Paired mutations in an antibody Fv against a Christiangramia DUF4783 domain-containing protein

Target, the DUF4783 domain-containing protein: MKAKNFIPLIFSLIFLSAFSYGQKKIDLVLIVETDIITQDNISETCRFEDQAEGTSIIDYTTLVDLGDEIKWKAEEAADNSGKVKLEKFKHESGLKFFNKDSIPVTFGRIKGTIVQGVPNEVEKYMLVIKVRKSGGDWTEYFIDPKLKMN

Starting Fv: VH: QVQLVQSGAEVKKPGSSVKVSCKASGGKKPVKIIGWVRQAPGQGLEWVGSVIRNSGTTNYARKFQGRVTITADKSSNIAYMELTSLRFEDTAVYYCARVITKRDRRTGRSVLSFIFVWGQGTTVTVSS VL: QSALTQPPSASGSPGQSVTISCTGTYNNIGNGNSVSWYQQHAGKVPKLMIFEVNQRLSGVPDRFSGSKSGNTASLTVSGLQAEDEADYYCSSYDSSLNILVFGGGTKLTVL

Predicted structure:
């Protein structure tokens, strides 16, 4: 009786410690060629900083675990004179790992915590960005990468 | 800033070969496609060919097929254009270029779109 | 024998507008393929001005504009200035040749 109650308590403490120990902070930086971007050339003009050479941005996949904090920002590519800003994250298909349809930008960043999902589930999402070319108006562009639960 | 820096001027005899280098420097952006364009004295621009840097896949204008070889070193940011069996009419400035592609909405394939960055040019003179 | 046809010259006085044509075929401009325009001052390397028909590169003055209709693309320079004197080349992707093709160039003179 006493050993049975003691065993559940010990497993609970170990579980809480392991869960807390596993959280990651993931920073994703989108690099944008603001001066030449069009919706048809996104695969040439946009890449994530850690994206493998020769891979397409629509196949760019961030591996995540429950409790991970994901943070996006956008930067202009070097030698470009235009400006880029994030607008929002939008869920497109698959499981909603943030349990949200969208996440707006706050202080130039989009930030969310992974709160649900099972291993190997995929979320396809859209980053909405705005780009202003020199002397021009702000134009929206859409980038469609992925998240995958470990 | 991304720059394309080419090798120096060359004087060649007819029947010989020339190999021009093009190094992409100063940028954080990978250069996917290097193209080559030439301009004979007092003449217009003419496409020679291109290479996809990471696969080595080439594309040549028909006029140069069999005489031109365009290569890229995957471990460096250097591309090369070699032109053999040189003739007097091959006298020109040869430019390397960063070529941008787009998705063709009808086929879904990547196709050439425009030249974003030009090298400074390499003068090749073919004379006896 | 350029794949795209441009007039060999064009001219205008300061403040006027000049339009340079670039006529291709159904395999390039007429196919809806990308069109770009390059400016080359004497003794200099070409530089991109307009891409994808009508997209102005950042830093290019807004007096430069591009358009197309059918097989013909056009570069219009409004409010002509002395520094606009240069050679102008159009280019397009040719779907049958799988290369970029160029016009023969237009020498723009500012009177």
């Amino acid at each position: 009786m006493k050993a049975k109650n003691f065993i559940p308590l010990i497993f609970s403490l170990i579980f809480l410690s392991a869960f807390s120990y596993g959280q990651k902070k993931i920073d994703l930086v989108l690099i944008v060629e603001t001066d030449i971007i069009t919706q048809d050339n996104i695969s040439e003009t946009c890449r994530f900083e850690d994206q493998a050479e020769g891979t397409s941005i629509i196949d760019y996949t961030t591996l995540v675990d429950l409790g991970d904090e994901i943070k996006w920002k956008a930067e202009e590519a070097a030698d470009n004179s235009g400006k880029v800003k994030l607008e929002k994250f939008k869920h497109e298909s698959g499981l909603k790992f943030f349990n949200k349809d969208s996440i707006p930008v706050t202080f130039g960043r989009i930030k969310g915590t992974i709160v649900q999902g099972v291993p190997n589930e995929v979320e396809k999402y859209m980053l909405v960005i705005k780009v202003r070319k020199s002397g021009g108006d702000w134009t929206e562009y859409f980038i469609d990468p992925k998240l995958k639960m470990n | 800033q991304v720059q394309l820096v080419q090798s120096g001027a060359e004087v060649k005899k007819p029947g010989s070969s020339v190999k021009v280098s093009c190094k992409a420097s100063g940028g954080k952006k990978p250069v996917k496609i290097i193209g080559w364009v030439r301009q004979a004295p007092g003449q217009g621009l003419e496409w020679v060919g291109s290479v996809i840097r990471n696969s080595g896949t080439t594309n040549y204008a028909r006029k140069f097929q069999g005489r031109v070889t365009i290569t890229a070193d995957k471990s460096s940011n250097i591309a090369y254009m070699e032109l053999t069996s040189l003739r007097f009419e091959d006298t020109a400035v040869y430019y390397c270029a960063r070529v941008i592609t787009k998705r063709d909405r009808r086929t879904g394939r990547s196709v050439l779109s425009f030249i974003f960055v030009w090298g400074q040019g390499t003068t090749v003179t073919v004379s006896s | 024998q350029s794949a795209l046809t441009q007039p060999p010259s064009a001219s205008g006085s300061p403040g006027q507008s000049v339009t340079i044509s670039c006529t291709g075929t159904y395999n390039n401009i007429g196919n809806g393929n990308s069109v770009s325009w390059y400016q080359q001052h004497a003794g200099k390397v070409p530089k991109l001005m307009i891409f994808e028909v009508n997209q102005r590169l950042s830093g290019v003055p807004d007096r430069f504009s591009g358009s197309k209709s059918g097989n013909t693309a056009s570069l219009t320079v409004s409010g002509l200035q002395a520094e606009d004197e240069a050679d102008y080349y159009c280019s397009s992707y040719d779907s049958s040749l799988n290369i970029l093709v160029f016009g023969g160039g237009t020498k723009l003179t500012v009177l």

Binder residues carry the prefix H: (heavy chain) or L: (light chain), and residues without a prefix belong to the target. Numbering is sequential along each chain.

The site consisted largely of loops, with short stretches of helix and strand, and combined hydrophobic Ile36 with several acidic residues. In the starting design, H:Ile100, H:Phe114, H:Phe116 and L:Phe51 gathered around Ile36, while H:Lys32, H:Arg53, H:Arg98 and H:Arg105 formed salt bridges with Glu44, Glu53, Glu33 and Asp40, respectively. Each step was built on, and compared with, the best design so far. All structures and effects, whether positive, negative or neutral, were computed rather than measured.

Step 1. H:K29F and H:I100L had a positive predicted effect. In CDR-H1, H:Lys29 had placed its charge near the like charge of Arg47. The phenylalanine instead nestled against Ile31, Val32, Glu33, Glu44, Thr45, Cys46, Arg47 and Ala77. In CDR-H3, H:Leu100 touched Ile36 and Glu44 as isoleucine had. Exchanging repulsion for aromatic packing was a plausible explanation, although the mutations were not tested separately. Both were carried forward.

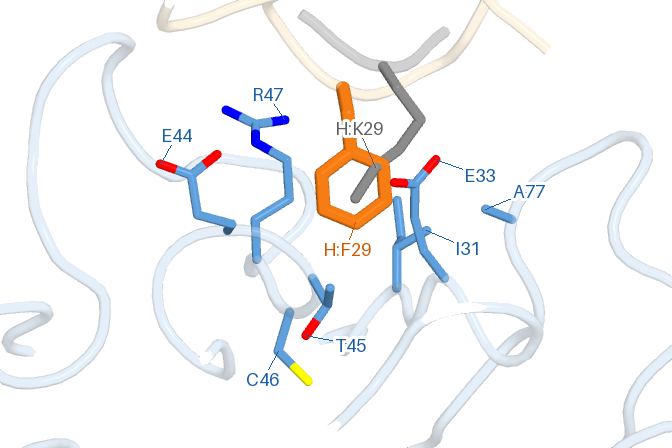
H:K29F, with the old side chain in gray, the new one in orange and target residues, including Ile31, Glu44 and Arg47, in blue. Here and below, any dashes link polar atoms that lie close in one sampled model; the discussion ignores those that don't recur across predictions.

Step 2. For H:R53K with H:L100F, the predicted effect was negative. Lysine preserved the CDR-H2 salt bridge to Glu53, and H:Phe100 still met Ile36 and Glu44. Elsewhere, H:Lys32 stopped packing against Glu44, while L:Ser58 traded its hydrogen bond to Ser81 for bonds to Asp35 and the Ser134 backbone. The larger ring may have shifted the fit, but the contacts gave no clear cause.

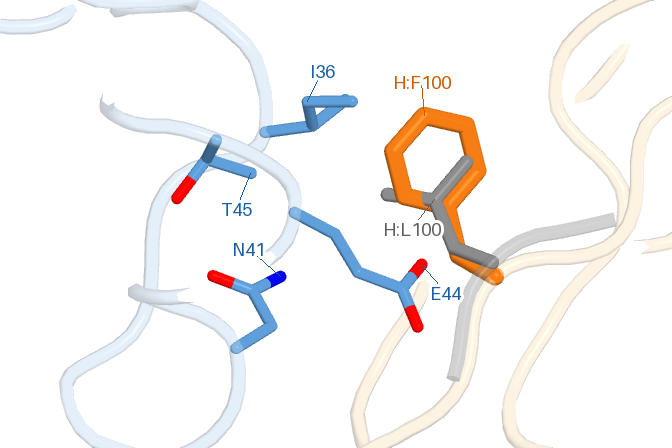
H:L100F beside Ile36, Asn41, Glu44 and Thr45.

Step 3. Pairing H:R53K with H:F114L gave a neutral predicted effect, and neither was kept. The Glu53 salt bridge again survived, and leucine took over the contact between H:Phe114 of CDR-H3 and Ile36. Both substitutions appeared tolerable, which pointed toward H:L100F as the likelier liability in step 2.

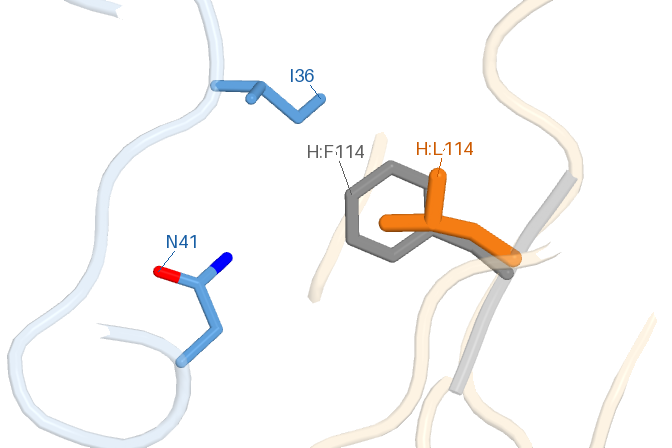
H:F114L beside Ile36 and Asn41.

Step 4. The predicted effect of L:F51Y and L:L57N was negative. The framework tyrosine retained Ile36, reached Thr38, and formed hydrogen bonds to Lys133 and the Asp35 backbone. Position L:57, in CDR-L2, only grazed the target before and after. These added contacts did not account for the decline, though burying polar groups can cost more than their hydrogen bonds return.

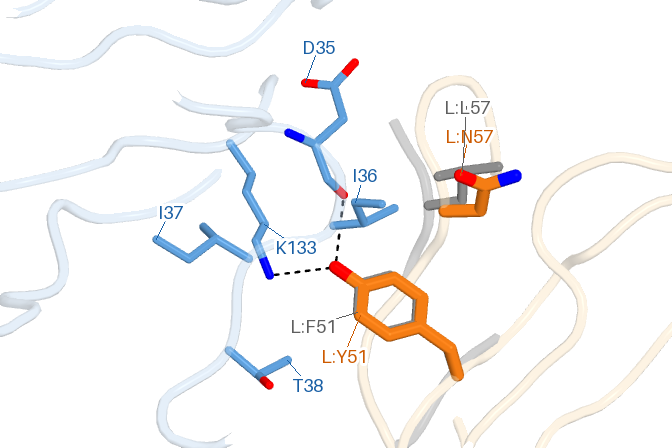
L:F51Y and L:L57N near Asp35, Ile36, Thr38 and Lys133.

Step 5. H:F29T with H:R103G had a strongly negative predicted effect. Threonine hydrogen-bonded to Glu33 and touched Thr45 and Cys46, but covered much less of the patch than phenylalanine. In CDR-H3, H:Gly103 lost the main-chain hydrogen bond to Asp40, and H:Lys102 and H:Arg105 no longer packed against that residue. Both the missing ring and the flexibility of glycine could have contributed.

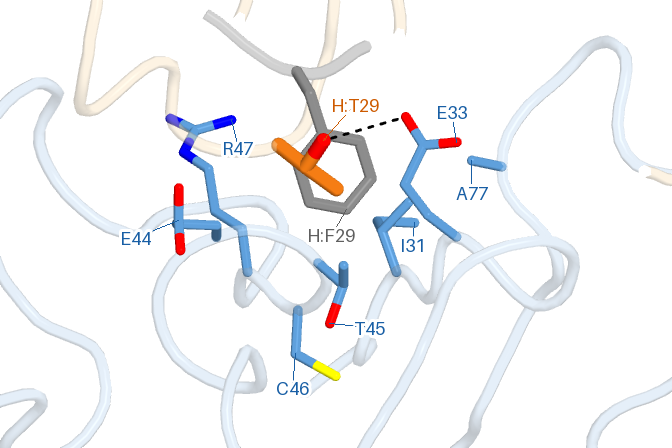
H:F29T among Glu33, Thr45, Cys46 and Arg47.

Step 6. With H:R98Y and H:F114N, the predicted effect was neutral, and the pair was not retained. Tyrosine gave up the CDR-H3 salt bridge to Glu33, and asparagine only brushed Ile36. Either the lost interactions mattered little, or new ones compensated, among them a salt bridge from H:Arg103 to Asp40 and a hydrogen bond from L:Glu52 to Thr38.

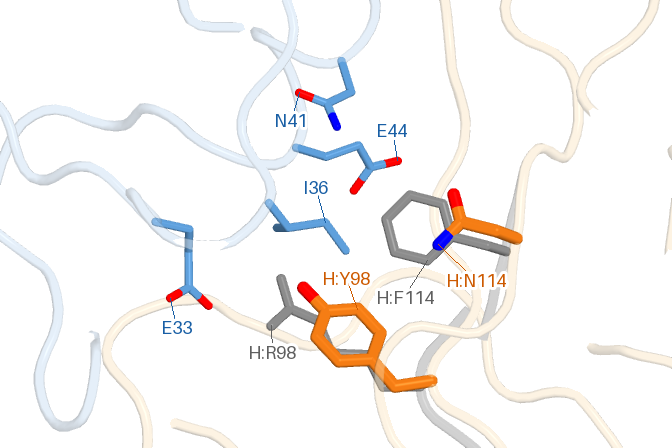
H:R98Y and H:F114N near Glu33, Ile36, Asn41 and Glu44.

Step 7. L:F51V and L:S58T produced a large negative predicted effect. Valine made no stable target contact where phenylalanine had rested on Ile36, and H:Leu100 also lost its hold on Ile36. In CDR-L2, threonine stayed against Asp35 and moved its hydrogen bond from Ser81 to Asp35. Disruption of the hydrophobic cluster seemed the likelier cause, even though L:Leu57 gained contact with Ile36.

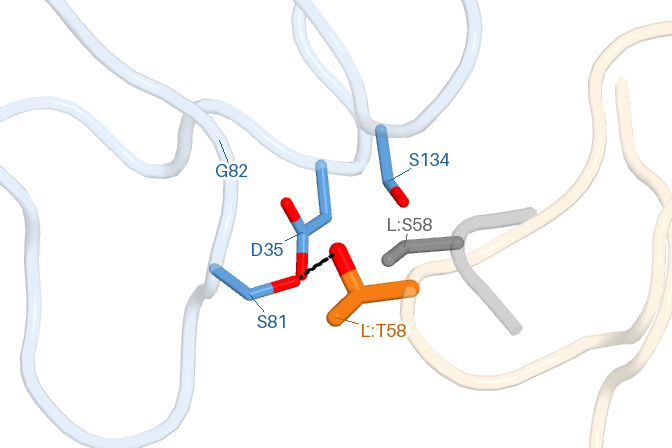
L:S58T beside Asp35, Ser81 and Ser134.

Step 8. The combination of H:F29Y and H:R103V was neutral in its predicted effect and was not adopted. Tyrosine kept much of the ring's packing and added hydrogen bonds to the backbone of Glu44, Thr45 and Cys46. Valine, unlike glycine in step 5, preserved the main-chain bond to Asp40, suggesting that backbone geometry mattered more than charge at H:103.

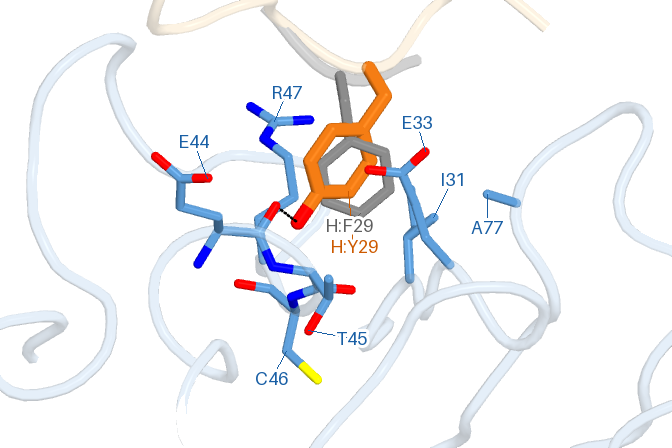
H:F29Y among Ile31, Glu44, Thr45, Cys46 and Arg47.

Step 9. When H:F29Y was joined by H:F116E, the predicted effect was strongly negative. The complex could not be modelled reliably, so no new contacts could be assigned. H:Phe116 of CDR-H3 had lain against Ile36, and glutamate would be a poor match for a hydrophobic residue in acidic surroundings. Since tyrosine had been tolerated in step 8, glutamate was the stronger suspect.

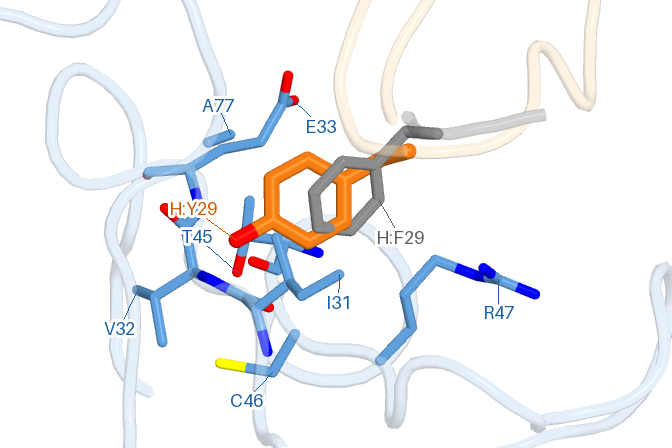
H:F29Y near Ile31, Cys46 and Arg47, with the variant laid onto the earlier design's pose.

Step 10. H:F29Q with L:F51I also had a strongly negative predicted effect. Again, no dependable binding arrangement emerged. The pair removed one ring from the patch around Cys46 and another from Ile36, and the share of each loss could not be determined.

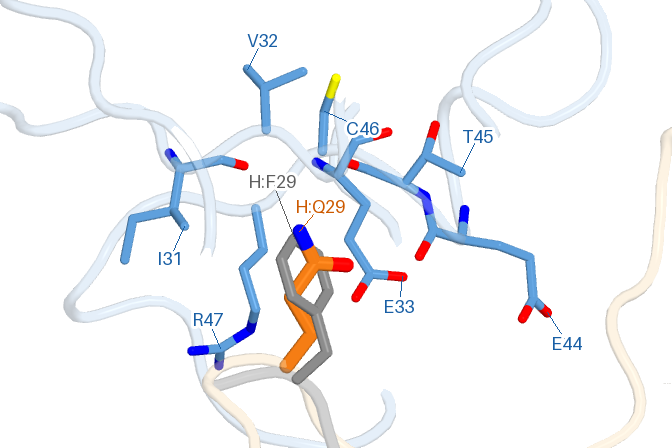
H:F29Q near Ile31, Glu44 and Cys46, with the variant superimposed on the earlier design's pose.

Step 11. For H:R98K with L:N28D, the predicted effect was positive. Lysine lost the arginine's salt bridge to Glu33 and made no lasting target contact, while L:28 in CDR-L1 had none before or after. The contacts did not explain the gain, but, as in step 6, the salt bridge appeared dispensable. Both mutations joined those of step 1 in the best design so far.

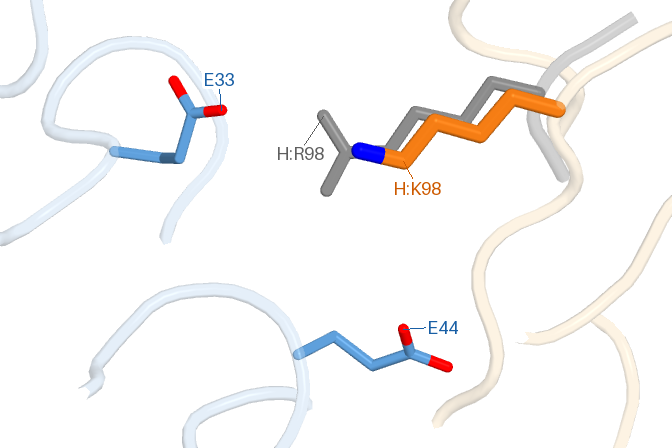
H:R98K near Glu33 and Glu44.

Step 12. H:K102R and H:F116D gave a negative predicted effect. Arginine kept the packing against Asp40 and added a salt bridge to it, but H:Asp116 scarcely reached Ile36. H:Phe29 also lost Val32, and H:Pro30 lost Arg47. Consistent with step 9, replacing the ring at H:116 with an acid probably outweighed any benefit from the new ion pair.

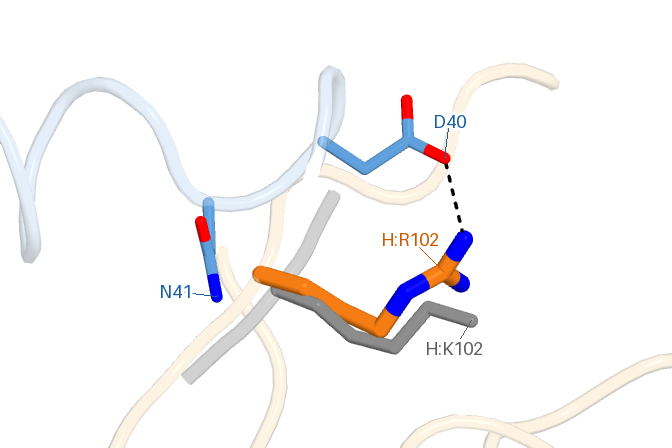
H:K102R beside Asp40 and Asn41.

Step 13. The predicted effect of H:F29D with L:S58G was strongly negative. Aspartate reduced the ring's broad packing to a glancing contact with Arg47, and glycine gave up the packing against Asp35 and the hydrogen bond to Ser81. Either loss could have mattered, and a charge complementary to Arg47 seemed no substitute for covering the patch.

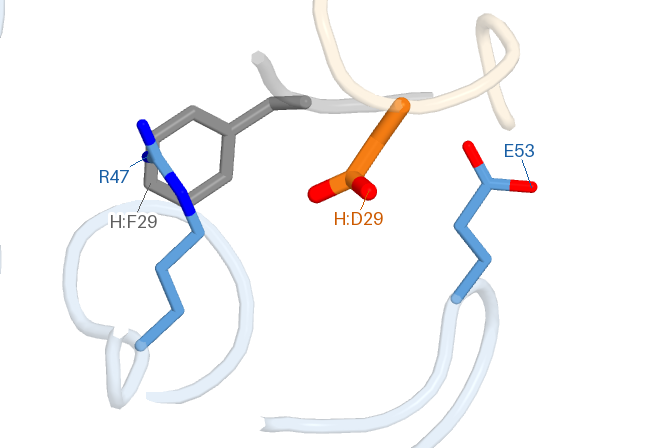
H:F29D near Arg47 and Glu53, with the old binder laid onto the new pose.

Step 14. Combining H:F29Y with L:L57S had a large negative predicted effect. This time tyrosine packed only against Arg47, which H:Pro30 no longer did. Serine lost the leucine's faint contacts with Asp35 and Ile36. The contrast with step 8 suggested that tyrosine's fit depended on the rest of the design, although a supporting role for L:Leu57, also replaced in step 4, remained possible.

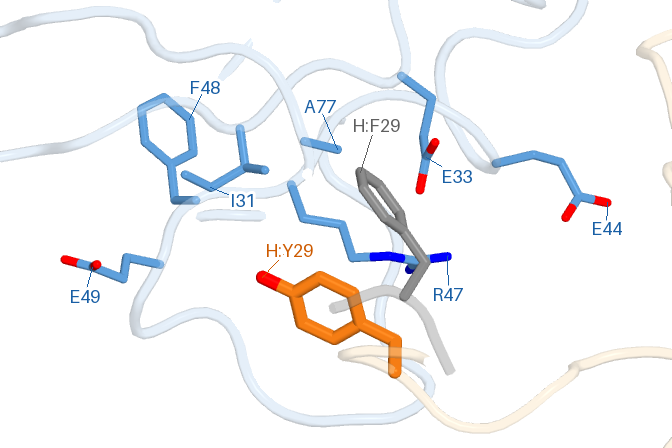
H:F29Y near Ile31, Arg47, Phe48 and Glu49.

Step 15. With H:F29Y and the reversion H:L100I, the predicted effect was negative. Tyrosine again rested on Arg47 alone. Isoleucine retained Ile36 and Glu44, but the neighbouring H:Thr101 exchanged its backbone hydrogen bond to Glu44 for a packing contact. Poor seating of the tyrosine was a plausible cause, though the reversion may have contributed.

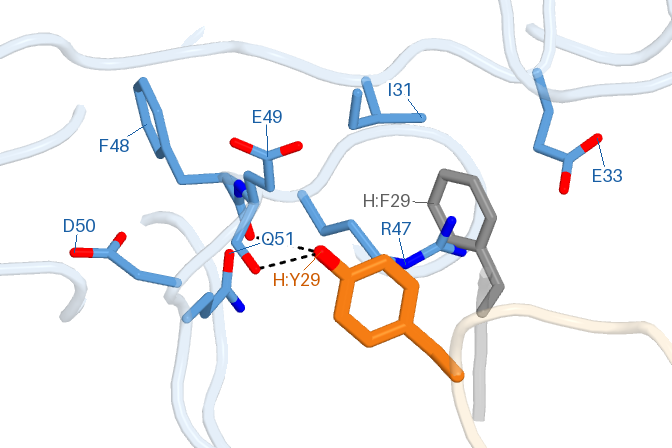
H:F29Y near Arg47, Phe48, Glu49 and Asp50.

The best design overall came from step 11 and carried H:K29F, H:R98K, H:I100L and L:N28D. Their combined predicted effect relative to the start was strongly positive, and the interface was modelled with moderate confidence.

Final Fv: VH: QVQLVQSGAEVKKPGSSVKVSCKASGGKFPVKIIGWVRQAPGQGLEWVGSVIRNSGTTNYARKFQGRVTITADKSSNIAYMELTSLRFEDTAVYYCAKVLTKRDRRTGRSVLSFIFVWGQGTTVTVSS VL: QSALTQPPSASGSPGQSVTISCTGTYNDIGNGNSVSWYQQHAGKVPKLMIFEVNQRLSGVPDRFSGSKSGNTASLTVSGLQAEDEADYYCSSYDSSLNILVFGGGTKLTVL

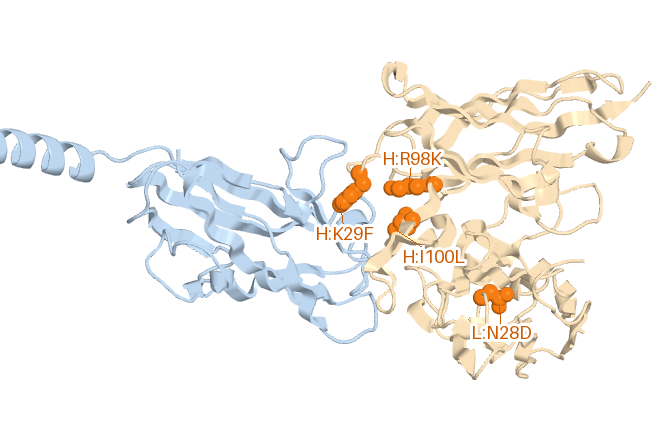
The final complex, with the target in pale blue, the binder in pale orange and side chains that differ from the start as orange spheres.

Because mutations came in pairs, preferences at single positions remained inferences. The predictions favored a binder with two hydrophobic anchors. One was phenylalanine at H:29, covering Ile31 to Glu33 and Glu44 to Arg47. The other enclosed Ile36, with phenylalanines at H:116 and L:51 and leucine at H:100. Around them, the favored design kept polar contacts from H:Thr101 to Glu44, from H:Arg105 and the H:103 backbone to Asp40, and from L:Ser58 to Ser81. Position H:114 appeared to accept smaller side chains, and H:98 did not need its salt bridge.

The predictions disfavored designs with charged or nonaromatic polar residues at H:29, where even tyrosine was unreliable, and those with acids at H:116, replacements for L:Phe51 or phenylalanine at H:100. Glycine at H:103 and changes to L:Leu57 or L:Ser58 also appeared only in poorer designs. Overall, they favored preserving the packing at both anchors over adding hydrogen bonds or salt bridges.